# Minibinder replacements against a LysM domain-containing protein

The target was a LysM domain-containing protein from Pseudomonadota.

Target sequence: MSSASDSDTTASSGSTGPALISRYIVQSGDHLWGISGQAQVYGDSYQWPLLYKRNRDNIYDPDLIYPGQALHIDREASEQQIQLAIDHAKTRGAWALGVIEKSDIEYLNKALD

Starting binder sequence: MKRKFSKKEILEKYPDEYEAFKEEKFKAFLEEGGDEDDEEDRMEFRHVVNTEFLQKIVDKLEKEEEEEQ

Co-folded model of the target and the binder:
Amino acid sequence: MSSASDSDTTASSGSTGPALISRYIVQSGDHLWGISGQAQVYGDSYQWPLLYKRNRDNIYDPDLIYPGQALHIDREASEQQIQLAIDHAKTRGAWALGVIEKSDIEYLNKALD
Amino acid sequence: MKRKFSKKEILEKYPDEYEAFKEEKFKAFLEEGGDEDDEEDRMEFRHVVNTEFLQKIVDKLEKEEEEEQ
């Protein structure tokens, strides 16, 4: 008499969280803050500079991305790189709009060291 | 990469439009229950405002280029 192997069915249907993705196709109205906040991405909007860094060849301005653009999601960032991203998100977003592509470049220089 | 529109150029060219857009969206933010004193709400608001304004201006400029033809 076999017990129904219901654990296999249950385990396969919902025991894991949302599947993490490695690529995201930008949708109309998206911004890096919102994309980074999605559970399949980072689940933390403050990590959006990691998306900017990973896609720096195709993102000229992190405030301006385009529907249909494919973003690669960095899954190999060190804890130091994650902290640098969070620090940039907090300091950049704390000051006035129109200030400063320089801080974005300085973040990239530090994070790519 | 082919040049896209620059945030700096757009904000310098359309400052009054930008301020009016921010006021409109801030009113909507409050009506939707946004909390100005919450850091995350403020950050999200600023990202939404910038993204929507910049995309609106880019759409406008792209339509004007099409009409030139």

All structures and binding effects described here were computed, and none was measured.

## Mutant 1

N50->M and Q55->F, both in the binder's third helix, scored level with the starting design, which was retained. Position 50 traded contact with target L97 for target D63. Q55 had hydrogen-bonded to the backbone of target I65, which phenylalanine, lacking a polar group, only grazed.

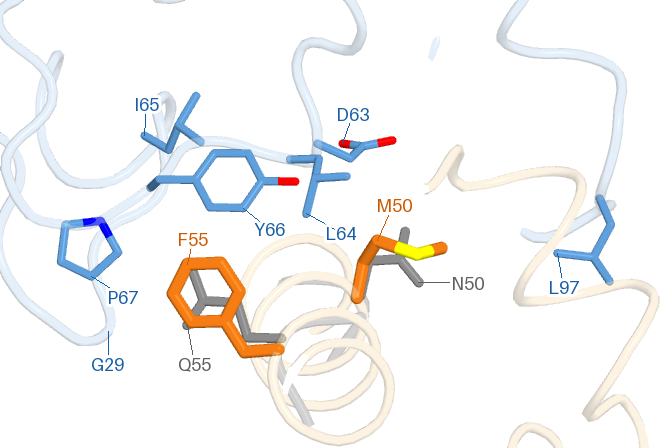
N50->M and Q55->F near target D63, I65 and L97, with old side chains gray, new ones orange and target residues blue. In every panel, a dashed line is a polar contact in that particular model; the text goes by what most predictions agree on, which may be fewer bonds.

## Mutant 2

E52->N came out ahead in the prediction and became the best design so far. In helix 3, E52 had made no lasting contact, while asparagine brushed target G29 and D30. Removing a negative charge near D30 may have helped. Binder K22 and R46 also gained contact with target W95, and binder R3 with target Y60.

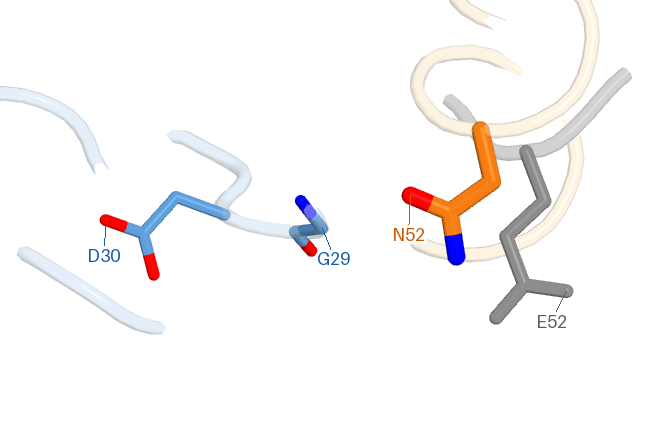
E52->N beside target G29 and D30.

## Mutant 3

M1->F and R3->M, in the binder's opening loop, left the prediction essentially unchanged and were dropped. M1 had skimmed target Y60, whereas phenylalanine lay against target Y66, G68 and Q69. Position 3 met Y60 with either side chain, and binder R46 lost target W95.

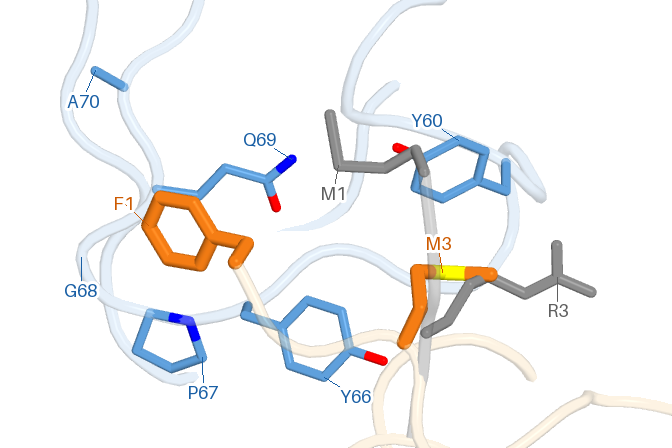
M1->F and R3->M near target Y60, Y66 and Q69, with the old binder laid onto the new pose.

## Mutant 4

R46->A scored about even with the best design so far and was set aside. The helix 3 arginine had rested on target W95, while alanine just reached target A94. Binder K22 also lost W95, but binder Y18 and N50 gained target L97, perhaps compensating.

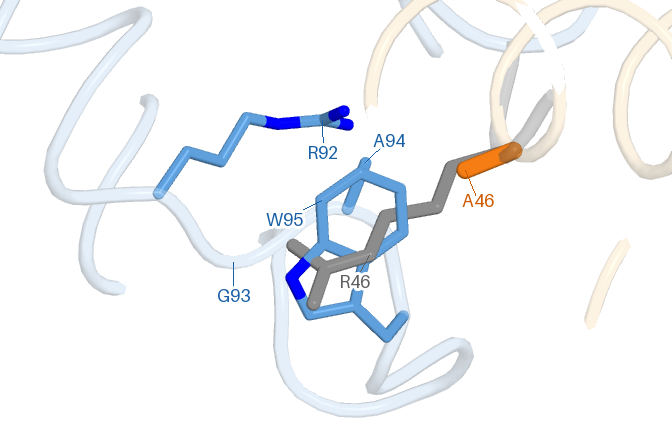
R46->A beside target A94 and W95.

## Mutant 5

With E62->W, predicted binding stayed much the same, so the replacement was not kept. This helix 3 position went from no stable contact to packing against target Y66, as did binder V58. Binder R3, however, left target Y60.

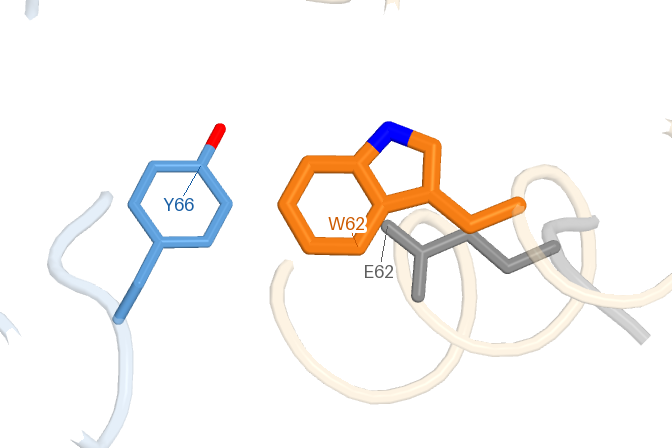
E62->W beside target Y66.

## Mutant 6

K7->R, in helix 1, made no appreciable difference to the prediction, and lysine stayed. Both side chains formed salt bridges with target D61 and D63 while lying near the like-charged target R92. Arginine also reached target L97, but the shared positive charge probably mattered more.

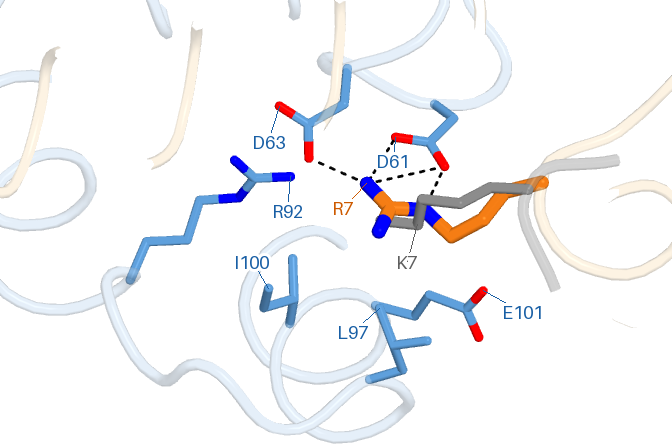
K7->R among target D61, D63, R92 and L97.

## Mutant 7

N50->Y roughly tied with the best design so far and was not adopted. Tyrosine preserved asparagine's contacts with target D63 and W95 and added target I100. The site apparently had room for a ring without rewarding it.

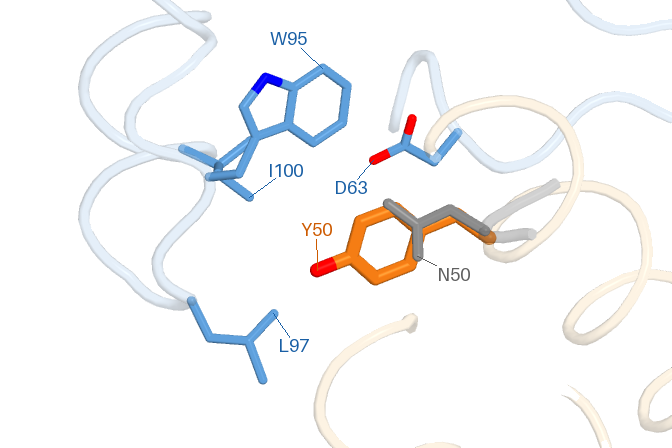
N50->Y near target D63, W95 and I100.

## Mutant 8

K13->G, E39->L, E40->G and M43->H together scored far below the best design so far and were discarded. No reliable bound arrangement emerged. Previously, K13 in helix 1 had made no regular contact. In helix 3, E39 had hydrogen-bonded to target Y46, E40 had leaned on that ring, and M43 had met target W33 and K90. The glycines may have destabilized their helices, but no single replacement could be blamed.

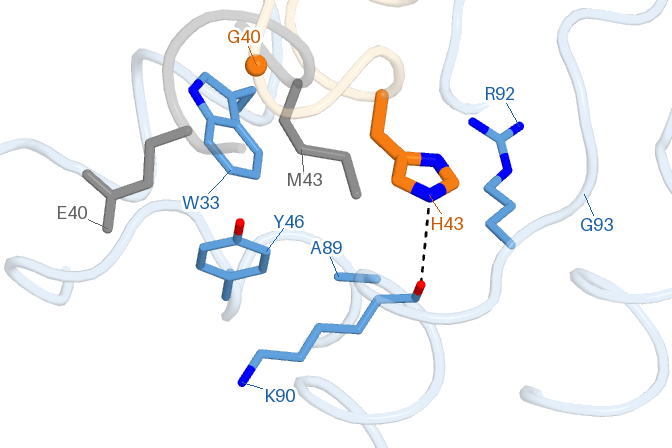
E40->G and M43->H near target W33, Y46 and K90.

## Mutant 9

The mutant combining M1->Q, Y18->F, M43->H and T51->S was expected to be a stronger binder, and all four were carried forward. Position 1 lost its faint touch on target Y60, and position 18, in helix 2, went from grazing target W95 to packing against target L97. H43 kept target W33 and exchanged K90 for Y46, a plausible setting for a ring. S51 retained threonine's contact with target H31 and its hydrogen bond to the target D63 backbone. Credit could not be divided, but H43 was evidently tolerable here.

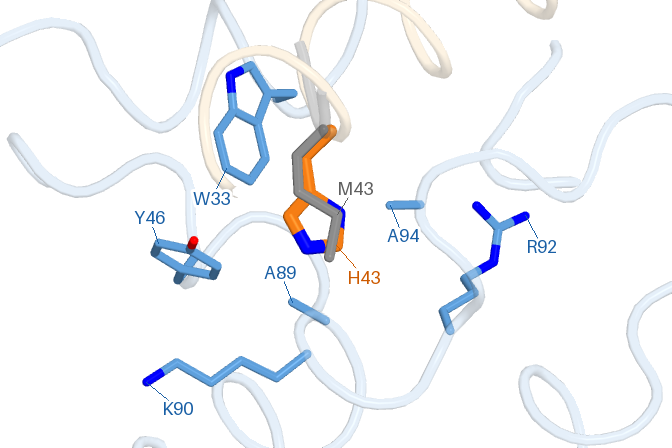
M43->H near target W33, Y46 and K90.

## Mutant 10

E44->Y, in helix 3, fell behind in the prediction and was not kept. Tyrosine held glutamate's contact with target W33 and added target H31, while binder Q55 gained a hydrogen bond to the target G29 backbone. These added contacts did not explain the decline.

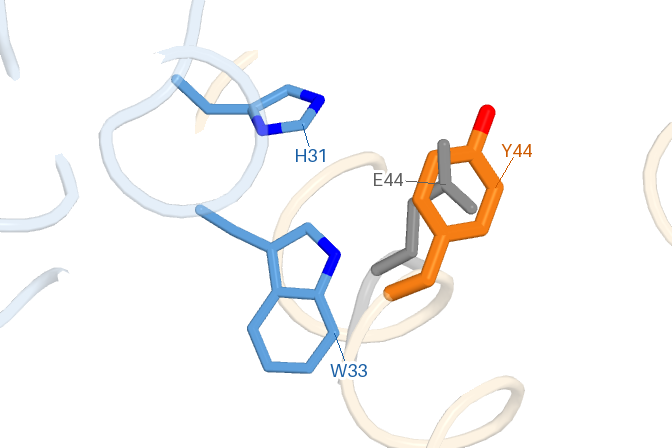
E44->Y beside target H31 and W33.

## Mutant 11

K22->E with E39->G scored far below the best design so far, and both were abandoned. The model could not place this mutant with confidence. K22, in helix 2, had lain against target L97, while E39 had only skirted target Y46 and K90. Either the charge reversal or a helix-weakening glycine could have been responsible.

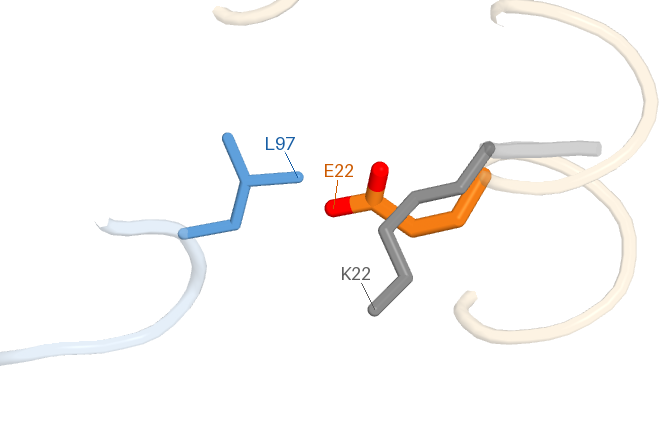
K22->E near target L97, with the mutant laid onto the earlier design's pose.

## Mutant 12

E40->P was expected to be a much weaker binder and was rejected. Glutamate's contact with target Y46 disappeared, as did that of binder S51 with target H31, although binder H43 gained a hydrogen bond to the target A89 backbone. Proline lacks a backbone NH and may have distorted helix 3.

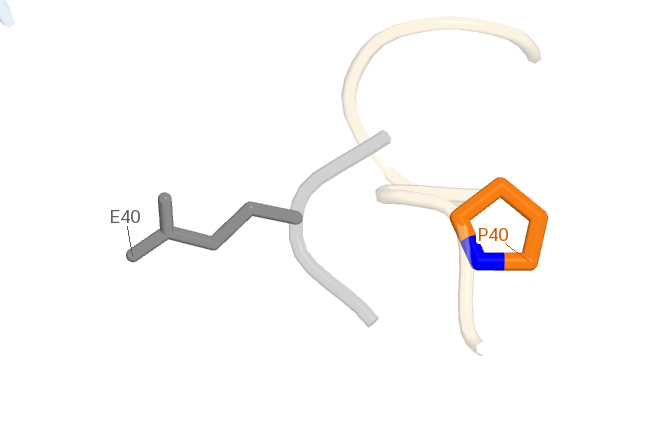
E40->P, with the old binder laid onto the new pose and no target residue close enough to draw.

## Mutant 13

F45->A came out far behind in the prediction, so phenylalanine remained in helix 3. Alanine still touched target W95, but binder S51 lost target H31 and binder V58 lost target Y66. The large ring may have both covered W95 and supported the helix's placement.

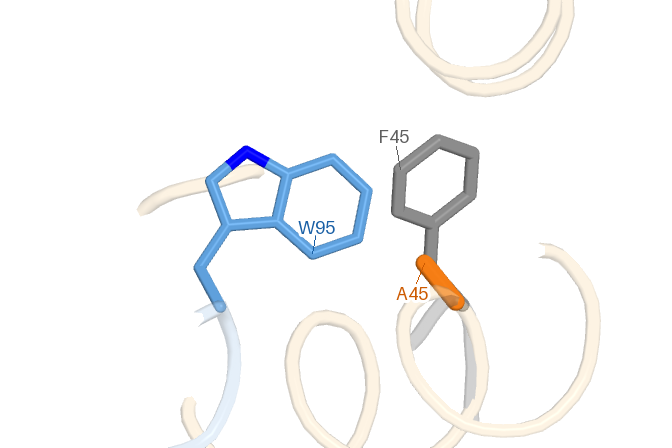
F45->A beside target W95.

## Mutant 14

E44->Y paired with V48->A scored above the best design so far and took its place. Y44 again added target H31 to its contact with target W33. One helical turn along, V48 had pressed on H31, whereas alanine hardly reached it. Since tyrosine alone had scored lower, alanine may have relieved crowding around H31, though V48->A was never tried alone.

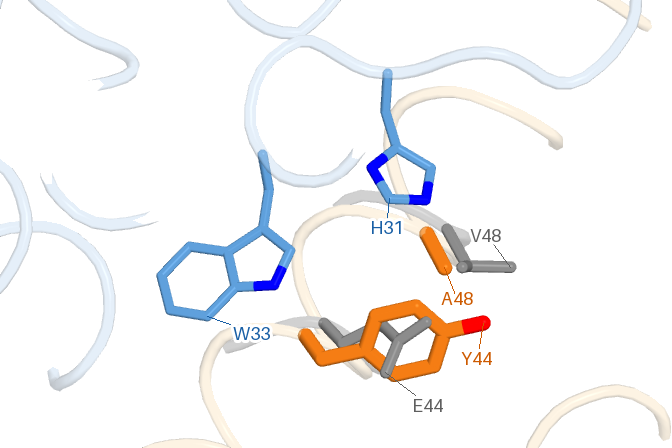
E44->Y and V48->A beside target H31 and W33.

## Mutant 15

N52->Y dropped far below the best design so far in the prediction and was discarded. Asparagine had lightly touched target G29 and D30. Tyrosine lay against G29 and hydrogen-bonded to its backbone, while binder H43 lost target G93. The ring's bulk may have shifted the helix, though the contacts did not clearly explain so large a loss.

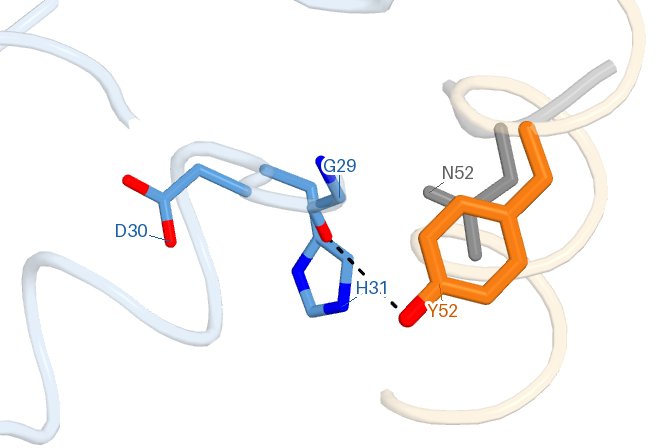
N52->Y near target G29, D30 and H31.

## Mutant 16

R46->A, tried again, came out ahead in the prediction and was adopted. By now arginine only brushed target G93 and L97, while alanine nestled against target W95. The same replacement had been neutral in mutant 4, where it removed a W95 contact, so its value seemed to depend on the intervening changes.

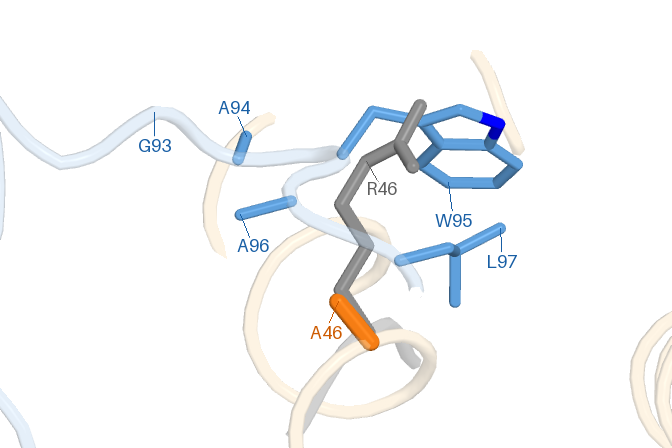
R46->A near target G93, W95 and L97.

## Mutant 17

Together, F5->Y and Q55->E were expected to give a stronger binder, and both were kept. Position 5, in the opening loop, stayed against target Y66. Position 55 lost hydrogen bonds to the backbone of target D30 and I65, kept its G29 backbone bond and P67 contact, and gained a hydrogen bond to target S28. A carboxylate suits a serine partner, but neither replacement was tested separately.

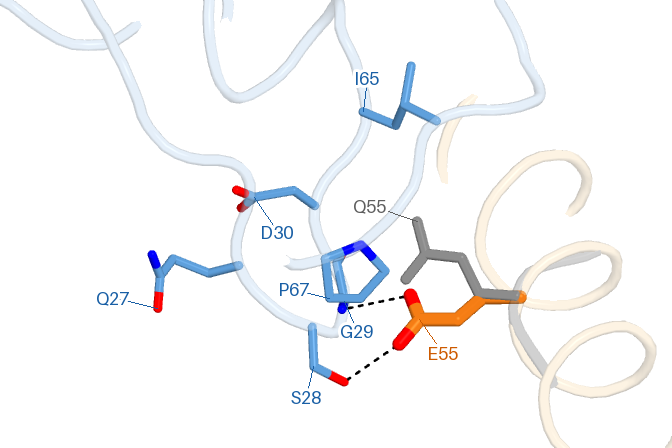
Q55->E near target S28, G29 and P67.

## Mutant 18

N50->D scored below the best design so far, so asparagine stayed. Its amide had hydrogen-bonded to target D63 and the backbone of target A96 and G98, and had touched target L97. Aspartate lost these interactions and placed a negative charge beside D63. Binder L11 and F18 also lost G98. Repulsion was a likely contributor, since uncharged methionine and tyrosine had been tolerated in earlier designs.

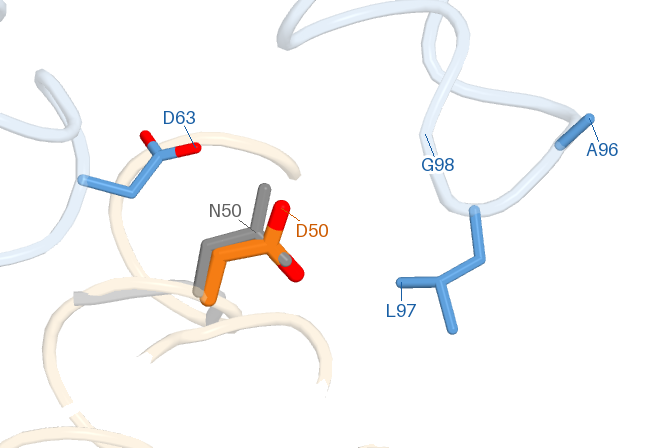
N50->D near target D63, A96, L97 and G98.

## The resulting design

Mutant 17 was the best overall, scoring far above the start with a confidently predicted interface. It carried M1->Q, F5->Y, Y18->F, M43->H, E44->Y, R46->A, V48->A, T51->S, E52->N and Q55->E.

Final binder sequence: QKRKYSKKEILEKYPDEFEAFKEEKFKAFLEEGGDEDDEEDRHYFAHAVNSNFLEKIVDKLEKEEEEEQ

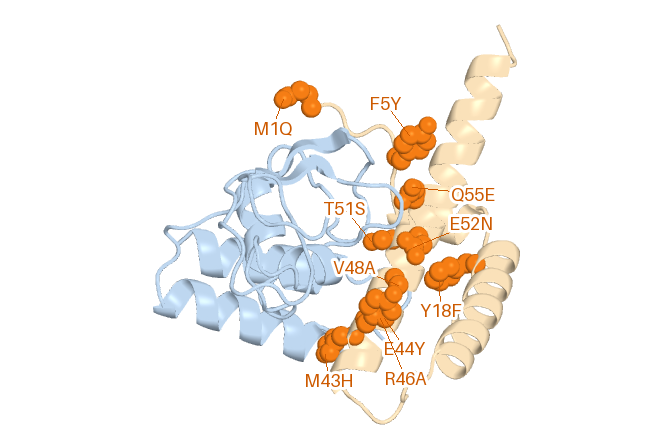
The final complex, with the target pale blue, the binder pale orange and side chains differing from the start as orange spheres.

## What the predictions favored

Binder helix 3 carried most of the modelled interface. Against target H31, W33 and Y46, the predictions favored rings at binder 43 and 44, the latter only with a small residue at 48. Binder H47, never varied, hydrogen-bonded to target W48. At target W95, they favored a large ring at binder 45 and, in the later design, alanine at 46.

The acidic patch of target D61 and D63 suited a positive side chain at binder 7 and an uncharged one at 50, with binder S51 bonding to the D63 backbone. Near target S28 to D30, the favored combination was a compact amide at binder 52 and glutamate at 55, although the latter arrived together with Y5.

The predictions argued against aspartate at binder 50, tyrosine at 52, alanine at 45 and proline at 40. Glycines at 39 or 40 and charge reversal at 22 were suspect, but appeared only in combinations. Extra aromatic contacts from positions 1, 50 and 62 brought no predicted gain.